# Fitting a nanobody to a DUF503 protein

An exposed β-sheet that mixes hydrophobic and acidic side chains poses a chemical problem: a binder must cover the greasy patches without stripping water from charges it cannot pair. The target here, a DUF503 domain-containing protein from Campylobacterota, presents such a surface.

Target sequence: MLIIHALITLDLPYITSLKGRRKILQSIKEKLKNKNVAVADLSGEYAKEGLLELVFFASSQNDANNKIQNLHKFLDDNFPDIRYTLEYEIV

Starting nanobody: QVQLQESGGGLVQAGGSLRLSCAASGTTSRIILMGWYRQAPGKEREFVATINIFGSTNYADSVKGRFTISRDNAKNTVYLQMNSLKPEDTAVYYCAVRLGLGGLAWYWGQGTQVTVSS

Co-folded model of the target and the binder:
Amino acid sequence: MLIIHALITLDLPYITSLKGRRKILQSIKEKLKNKNVAVADLSGEYAKEGLLELVFFASSQNDANNKIQNLHKFLDDNFPDIRYTLEYEIV
Amino acid sequence: QVQLQESGGGLVQAGGSLRLSCAASGTTSRIILMGWYRQAPGKEREFVATINIFGSTNYADSVKGRFTISRDNAKNTVYLQMNSLKPEDTAVYYCAVRLGLGGLAWYWGQGTQVTVSS
């Protein structure tokens, strides 16, 4: 069983307040909880950037790769107007 | 260990311009946010400007229209172009960066003095 530590950086150029960012990030967090992914919001005072730390299990490197691709698909499908980067490492 | 090297501070007349630079080295982690903060004597450190890895910027109201932040990702360097400087801009300016995985924290430069004379 592998532990996957991932970081999503979100570009939110049209967000004008921390409250508005929180709504978007909370929506992402809620949907990921249904997928057995632990999510922490590490975003700072810069409202136009979201920073989410993820931790989840994978049974193999192939399972980890699949789960990462599913995260990409989830973001692309549900938040098509948001640029993001996704980094991960096996802990 | 990330190392931040600031430059470009100095003494300038009100209405003048300065360009600050800060080069980050000593890390292989992405620098997800770069920015500038300032601290005048007897005051708390205050936000000036940030620029994220996508080039999106944010500014304190007190500097909007006068200051421009930019970054060169190939050089891991952030710049602050300061135009129409006022005596109230006098402060020590600190470079700050936030790393992604491998160092997920804020790192601070030593600061560079900017003095604006009337």

All structures and outcomes described here come from computation, not from experiment.

Initially, the binder's CDR1 loop touches target Y46, L51, T85 and E87. In CDR2, N52 and S56 hydrogen-bond to target D11, with F54 lying alongside. CDR3 places L101 and L104 against target L7. Each candidate is made from, and compared with, the best design so far.

## L104N

The CDR3 replacement L104N is predicted to be damaging. The leucine rests against target L7 and L42, whereas the asparagine version has no reliable docked arrangement. A polar amide is probably a poor match for those hydrocarbon side chains. The starting design stays.

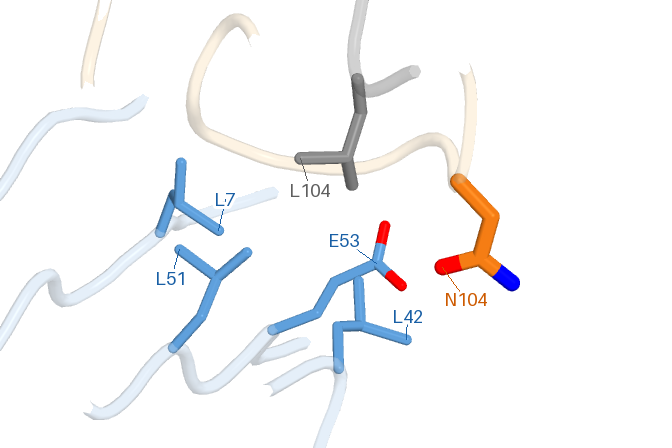
L104N laid onto the earlier pose, with the old side chain gray, the new one orange, and target L7, L42, L51 and E53 blue. These views use one predicted model apiece and draw its polar contacts as dashes; the text goes by what most predictions agree on, which may be fewer bonds.

## N52H and L104V

Pairing N52H in CDR2 with L104V gives a predicted loss. The candidate cannot be placed with confidence, so its contacts are unknown. Histidine may miss the hydrogen bond to target D11, or the shorter valine may fall short of target L7 and L42.

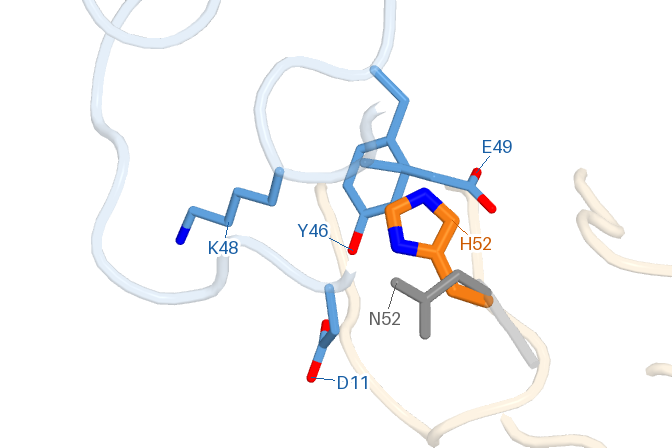
N52H overlaid on the earlier pose, near target D11, Y46, K48 and E49.

## F54V and L104F

Together, F54V and L104F are predicted to be severely damaging. Binder F54 spans target T9, D11, R83, Y84 and T85, a surface valine could hardly cover, while phenylalanine adds bulk beside target L7 and L42. With both changed and no dependable complex, the cause remains open.

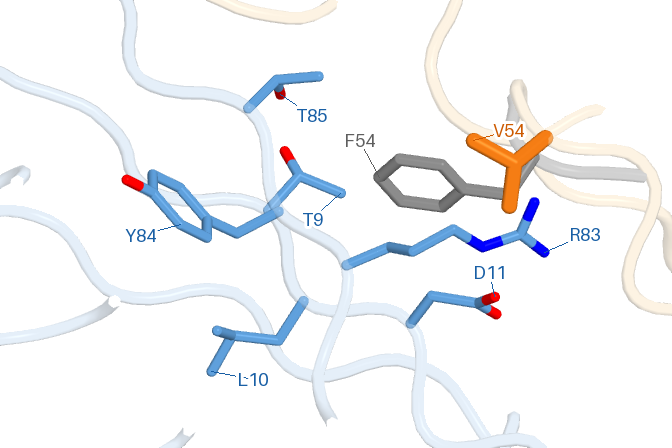
F54V on the earlier pose, among target T9, D11, R83, Y84 and T85.

## L33R and G103L

L33R in CDR1 and G103L in CDR3 produce a predicted loss. Beforehand, binder L33 leans on target Y46 and binder G103 has no lasting contact; afterward, the binding geometry is uncertain. Losing glycine could strain the loop, but this candidate cannot separate the replacements.

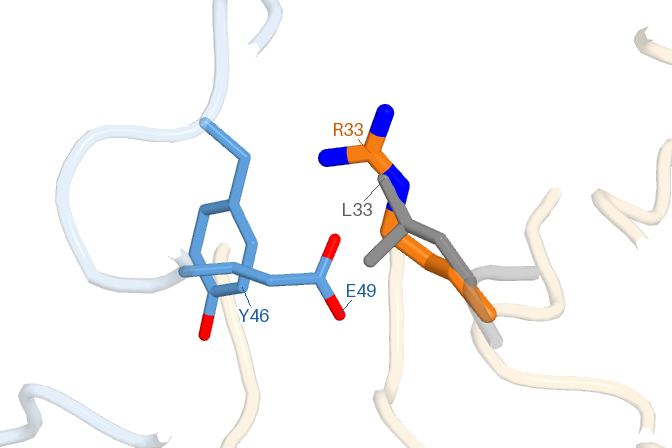
L33R beside target Y46 and E49.

## L33S

On its own, L33S is predicted to be advantageous. Leucine's contact with target Y46 disappears, and serine only grazes target E49, so added contact does not explain the gain. A polar residue may simply be a better neighbor for that carboxylate. This becomes the best design so far.

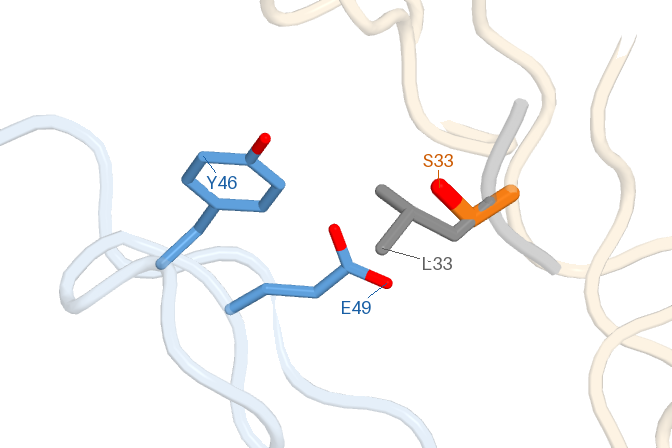
L33S with target Y46 and E49.

## N52L

A large predicted loss follows from N52L. The asparagine hydrogen-bonds to target D11 and lies against target E49; with leucine, no convincing complex emerges. Leucine is similar in size but its side chain cannot donate a hydrogen bond, suggesting that the amide matters between these acids.

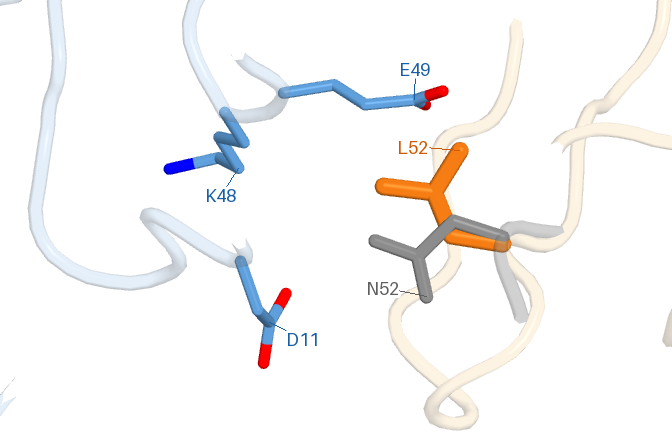
N52L superimposed on the earlier pose, with target D11, K48 and E49.

## S33N, N58D and R98L

The combination of S33N, N58D and R98L brings a predicted gain. Binder N33 hydrogen-bonds to target E49, which serine scarcely reached. In CDR2, D58 keeps asparagine's contact with target Y46. In CDR3, L98 gives up arginine's hydrogen bond to the target L42 backbone and just brushes target E49 and L51.

The new bond to E49 is a plausible contributor, though no replacement is isolated. All three carry forward.

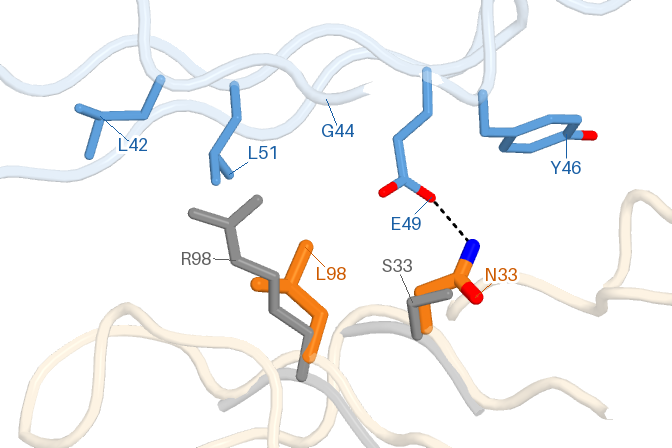
R98L and S33N near target L42, Y46, E49 and L51.

## I53P

I53P, in CDR2, is predicted to be strongly damaging. The isoleucine makes only glancing contact with target T9, yet the proline version finds no trustworthy fit. Proline restricts the backbone and removes its NH, so it may distort the loop that positions binder N52 and F54.

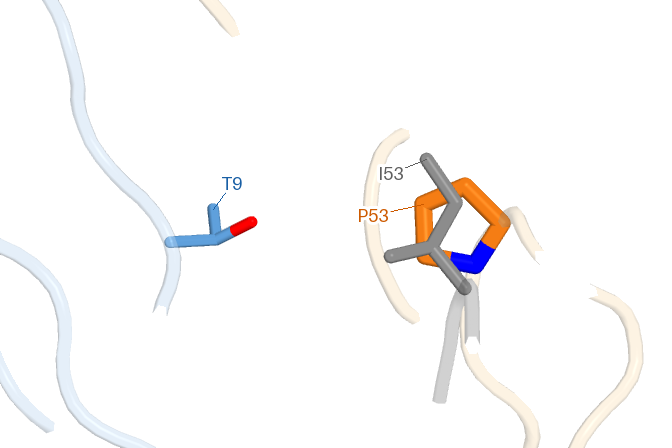
I53P next to target T9.

## D58G and L104F

With D58G and L104F, the predicted loss is large. Glycine retains little of aspartate's contact with target Y46. Binder F104 keeps target L7 but exchanges L42 for H5, A6 and E53.

The whole nanobody shifts. Its R30 trades a hydrogen bond to target T85 for a salt bridge with E87, and its N52 loses the bond to target D11. New contacts apparently fail to compensate for those disrupted.

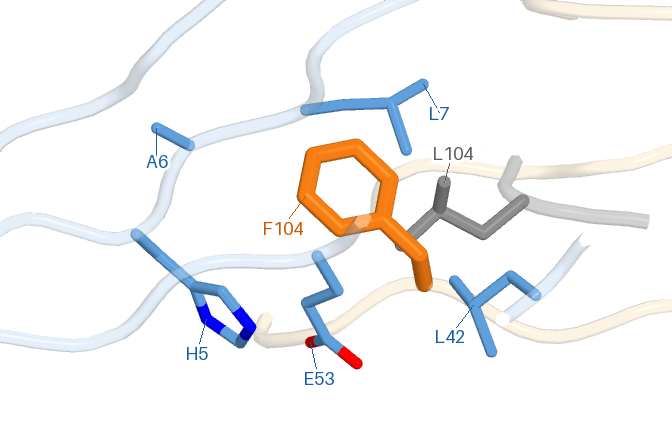
L104F among target H5, A6, L7, L42 and E53.

## R30Q and N33R

The CDR1 replacements R30Q and N33R are predicted to be advantageous. Binder Q30 preserves the hydrogen bond to target T85 and adds a backbone hydrogen bond with E87. Binder R33 turns the hydrogen bond to target E49 into a salt bridge and lies against Y46, using both arginine's charge and its length. Elsewhere, binder D58 gains a salt bridge with target K48.

Both replacements join the best design so far. Arginine's fit here suggests that its earlier loss reflected G103L or the different surrounding residues.

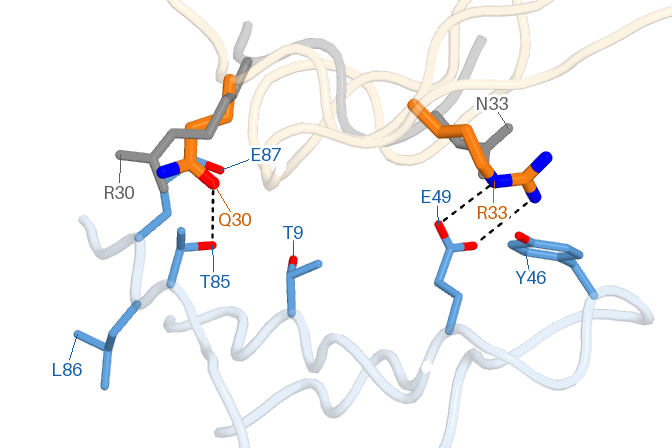
R30Q and N33R with target Y46, E49, T85 and E87.

## S29T, I32R and L101M

Combining S29T and I32R in CDR1 with L101M in CDR3 is predicted to be highly damaging. Binder T29 loses serine's faint contact with target E87. Binder R32 still touches target L51 and adds a salt bridge to E49, while binder M101 keeps most of leucine's contacts, swapping target Y88 for E89. Binder I53 also leaves target T85. These modest changes do not readily explain so large a loss.

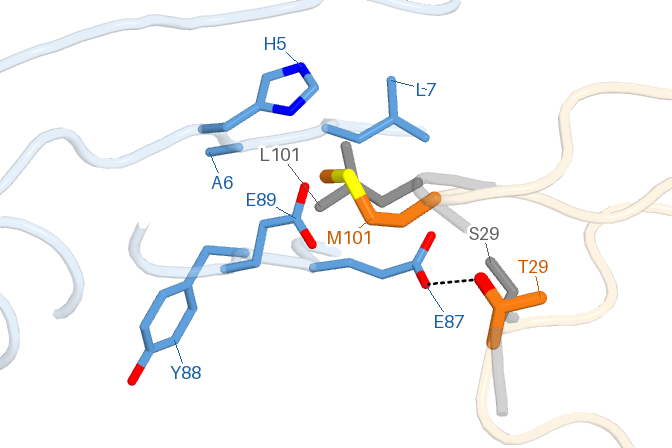
L101M and S29T near target H5, L7, E87, Y88 and E89.

## R33W, D58L and G100H

The candidate carrying R33W, D58L and G100H shows a large predicted loss. It has no credible placement on the target. Tryptophan and leucine cannot recreate the salt bridges to target E49 and K48, and histidine adds bulk in CDR3 where glycine skims target L7 and E87. Any of these could contribute.

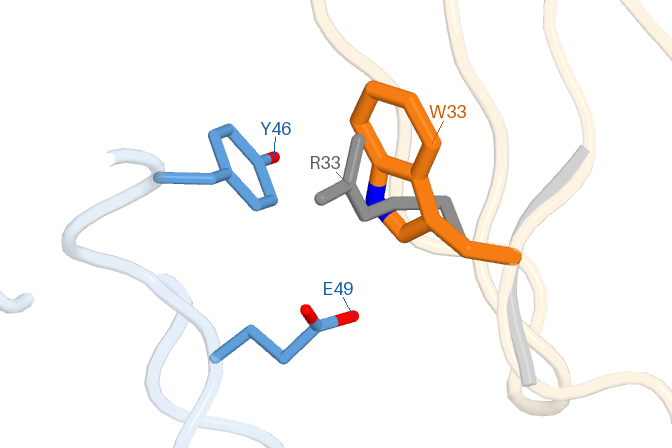
R33W laid over the earlier pose, beside target Y46 and E49.

## S29L, I32V and L101F

S29L, I32V and L101F are jointly predicted to be very damaging. Their new contacts cannot be assigned reliably. Binder L101 normally nestles among target H5, A6, L7, E87 and Y88, where a rigid ring might not fit. Valine could also weaken packing against target L51, and binder L29 puts a greasy group near target E87.

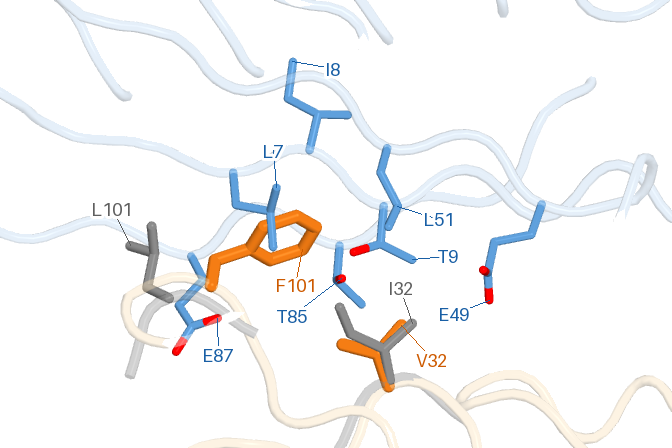
L101F and I32V on the earlier pose, with target L7, T9, L51 and E87.

## S29R

For S29R alone, the result is a predicted loss. Where serine lightly touches target E87, arginine forms a salt bridge with target E89. Other contacts appear too, but binder N52, S56 and D58 lose their polar links to target D11, R83 and K48, respectively. The new charge pair seems to come at the expense of CDR2.

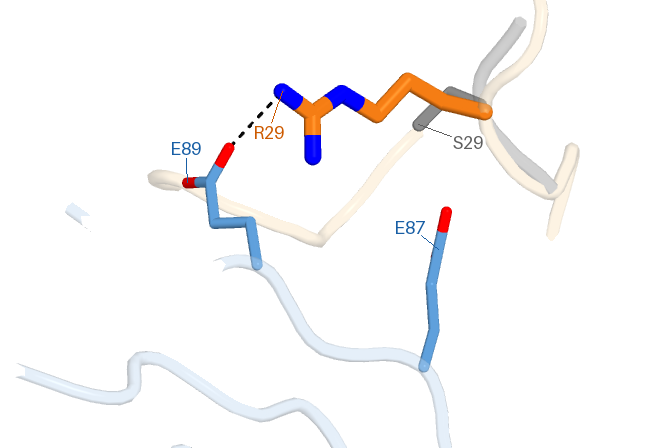
S29R beside target E87 and E89.

## Q30R

Q30R is predicted to be tolerated, with essentially no change. Arginine keeps the hydrogen bond to target T85 and the packing against E87, though not the backbone bond. Because this reverses R30Q alone, it points to N33R as the main source of that pair's gain. The best design so far keeps Q30.

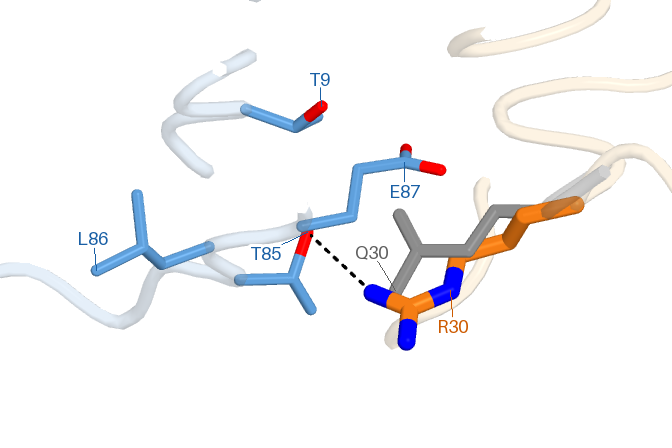
Q30R with target T9, T85, L86 and E87.

## S29E, I32L and L98Y

Introducing S29E, I32L and L98Y leads to a large predicted loss. Binder E29 makes no steady contact and may be repelled by target E87 and E89. Binder L32 replaces isoleucine's packing against target L51 with scattered light touches, while binder Y98 meets L51 more firmly than leucine does. Binder Q30 also loses its hydrogen bonds, and binder D58 its salt bridge, which may outweigh the tyrosine contact.

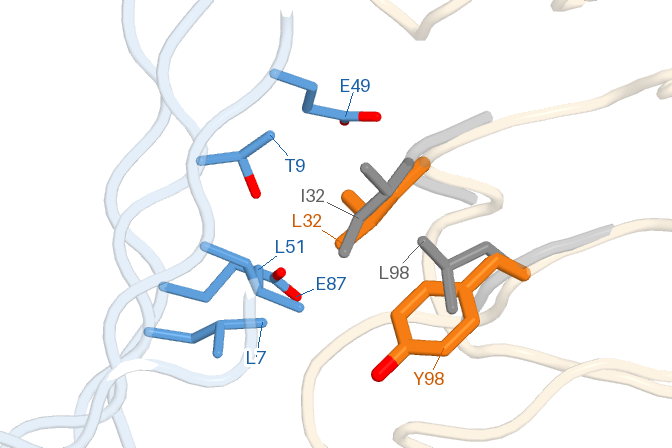
I32L and L98Y among target L7, T9, E49, L51 and E87.

## The resulting design

The best design overall is the candidate that introduces R30Q and N33R. Relative to the start, it carries R30Q, L33R, N58D and R98L, giving a large predicted gain and a confidently modelled interface.

Final sequence: QVQLQESGGGLVQAGGSLRLSCAASGTTSQIIRMGWYRQAPGKEREFVATINIFGSTDYADSVKGRFTISRDNAKNTVYLQMNSLKPEDTAVYYCAVLLGLGGLAWYWGQGTQVTVSS

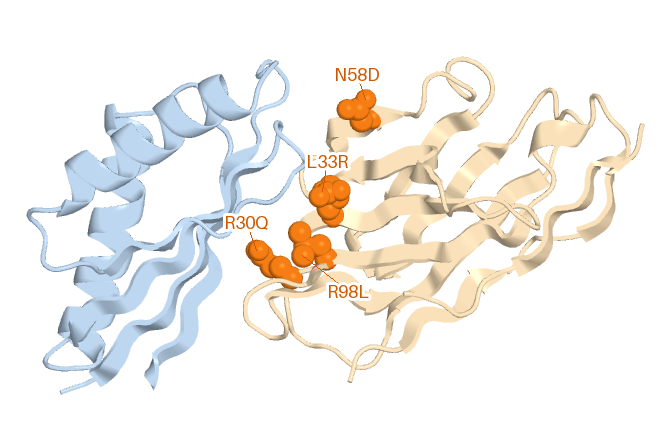
The final complex, with the target pale blue, the binder pale orange, and side chains that differ from the start as orange spheres.

## What this target wants from a binder

The predictions favor polar partners for the target's charges: binder R33 for target E49, binder N52 and S56 for target D11, and binder D58 for target K48. Binder position 30 accepts either glutamine or arginine as a partner for target T85.

They also favor keeping the hydrophobic contacts: binder F54 across target T9 and R83 through T85, binder I32 against target L51, and binder L101 and L104 around target L7. Support for F54, I32 and L101 is less direct, since they change only in combinations.

The clearest things to avoid in the binder are leucine at 52, proline at 53, asparagine at 104 and arginine at 29. Added aromatic bulk in CDR3 appears only in losing combinations. Above all, the predictions favor a new salt bridge only when the existing interface holds together around it.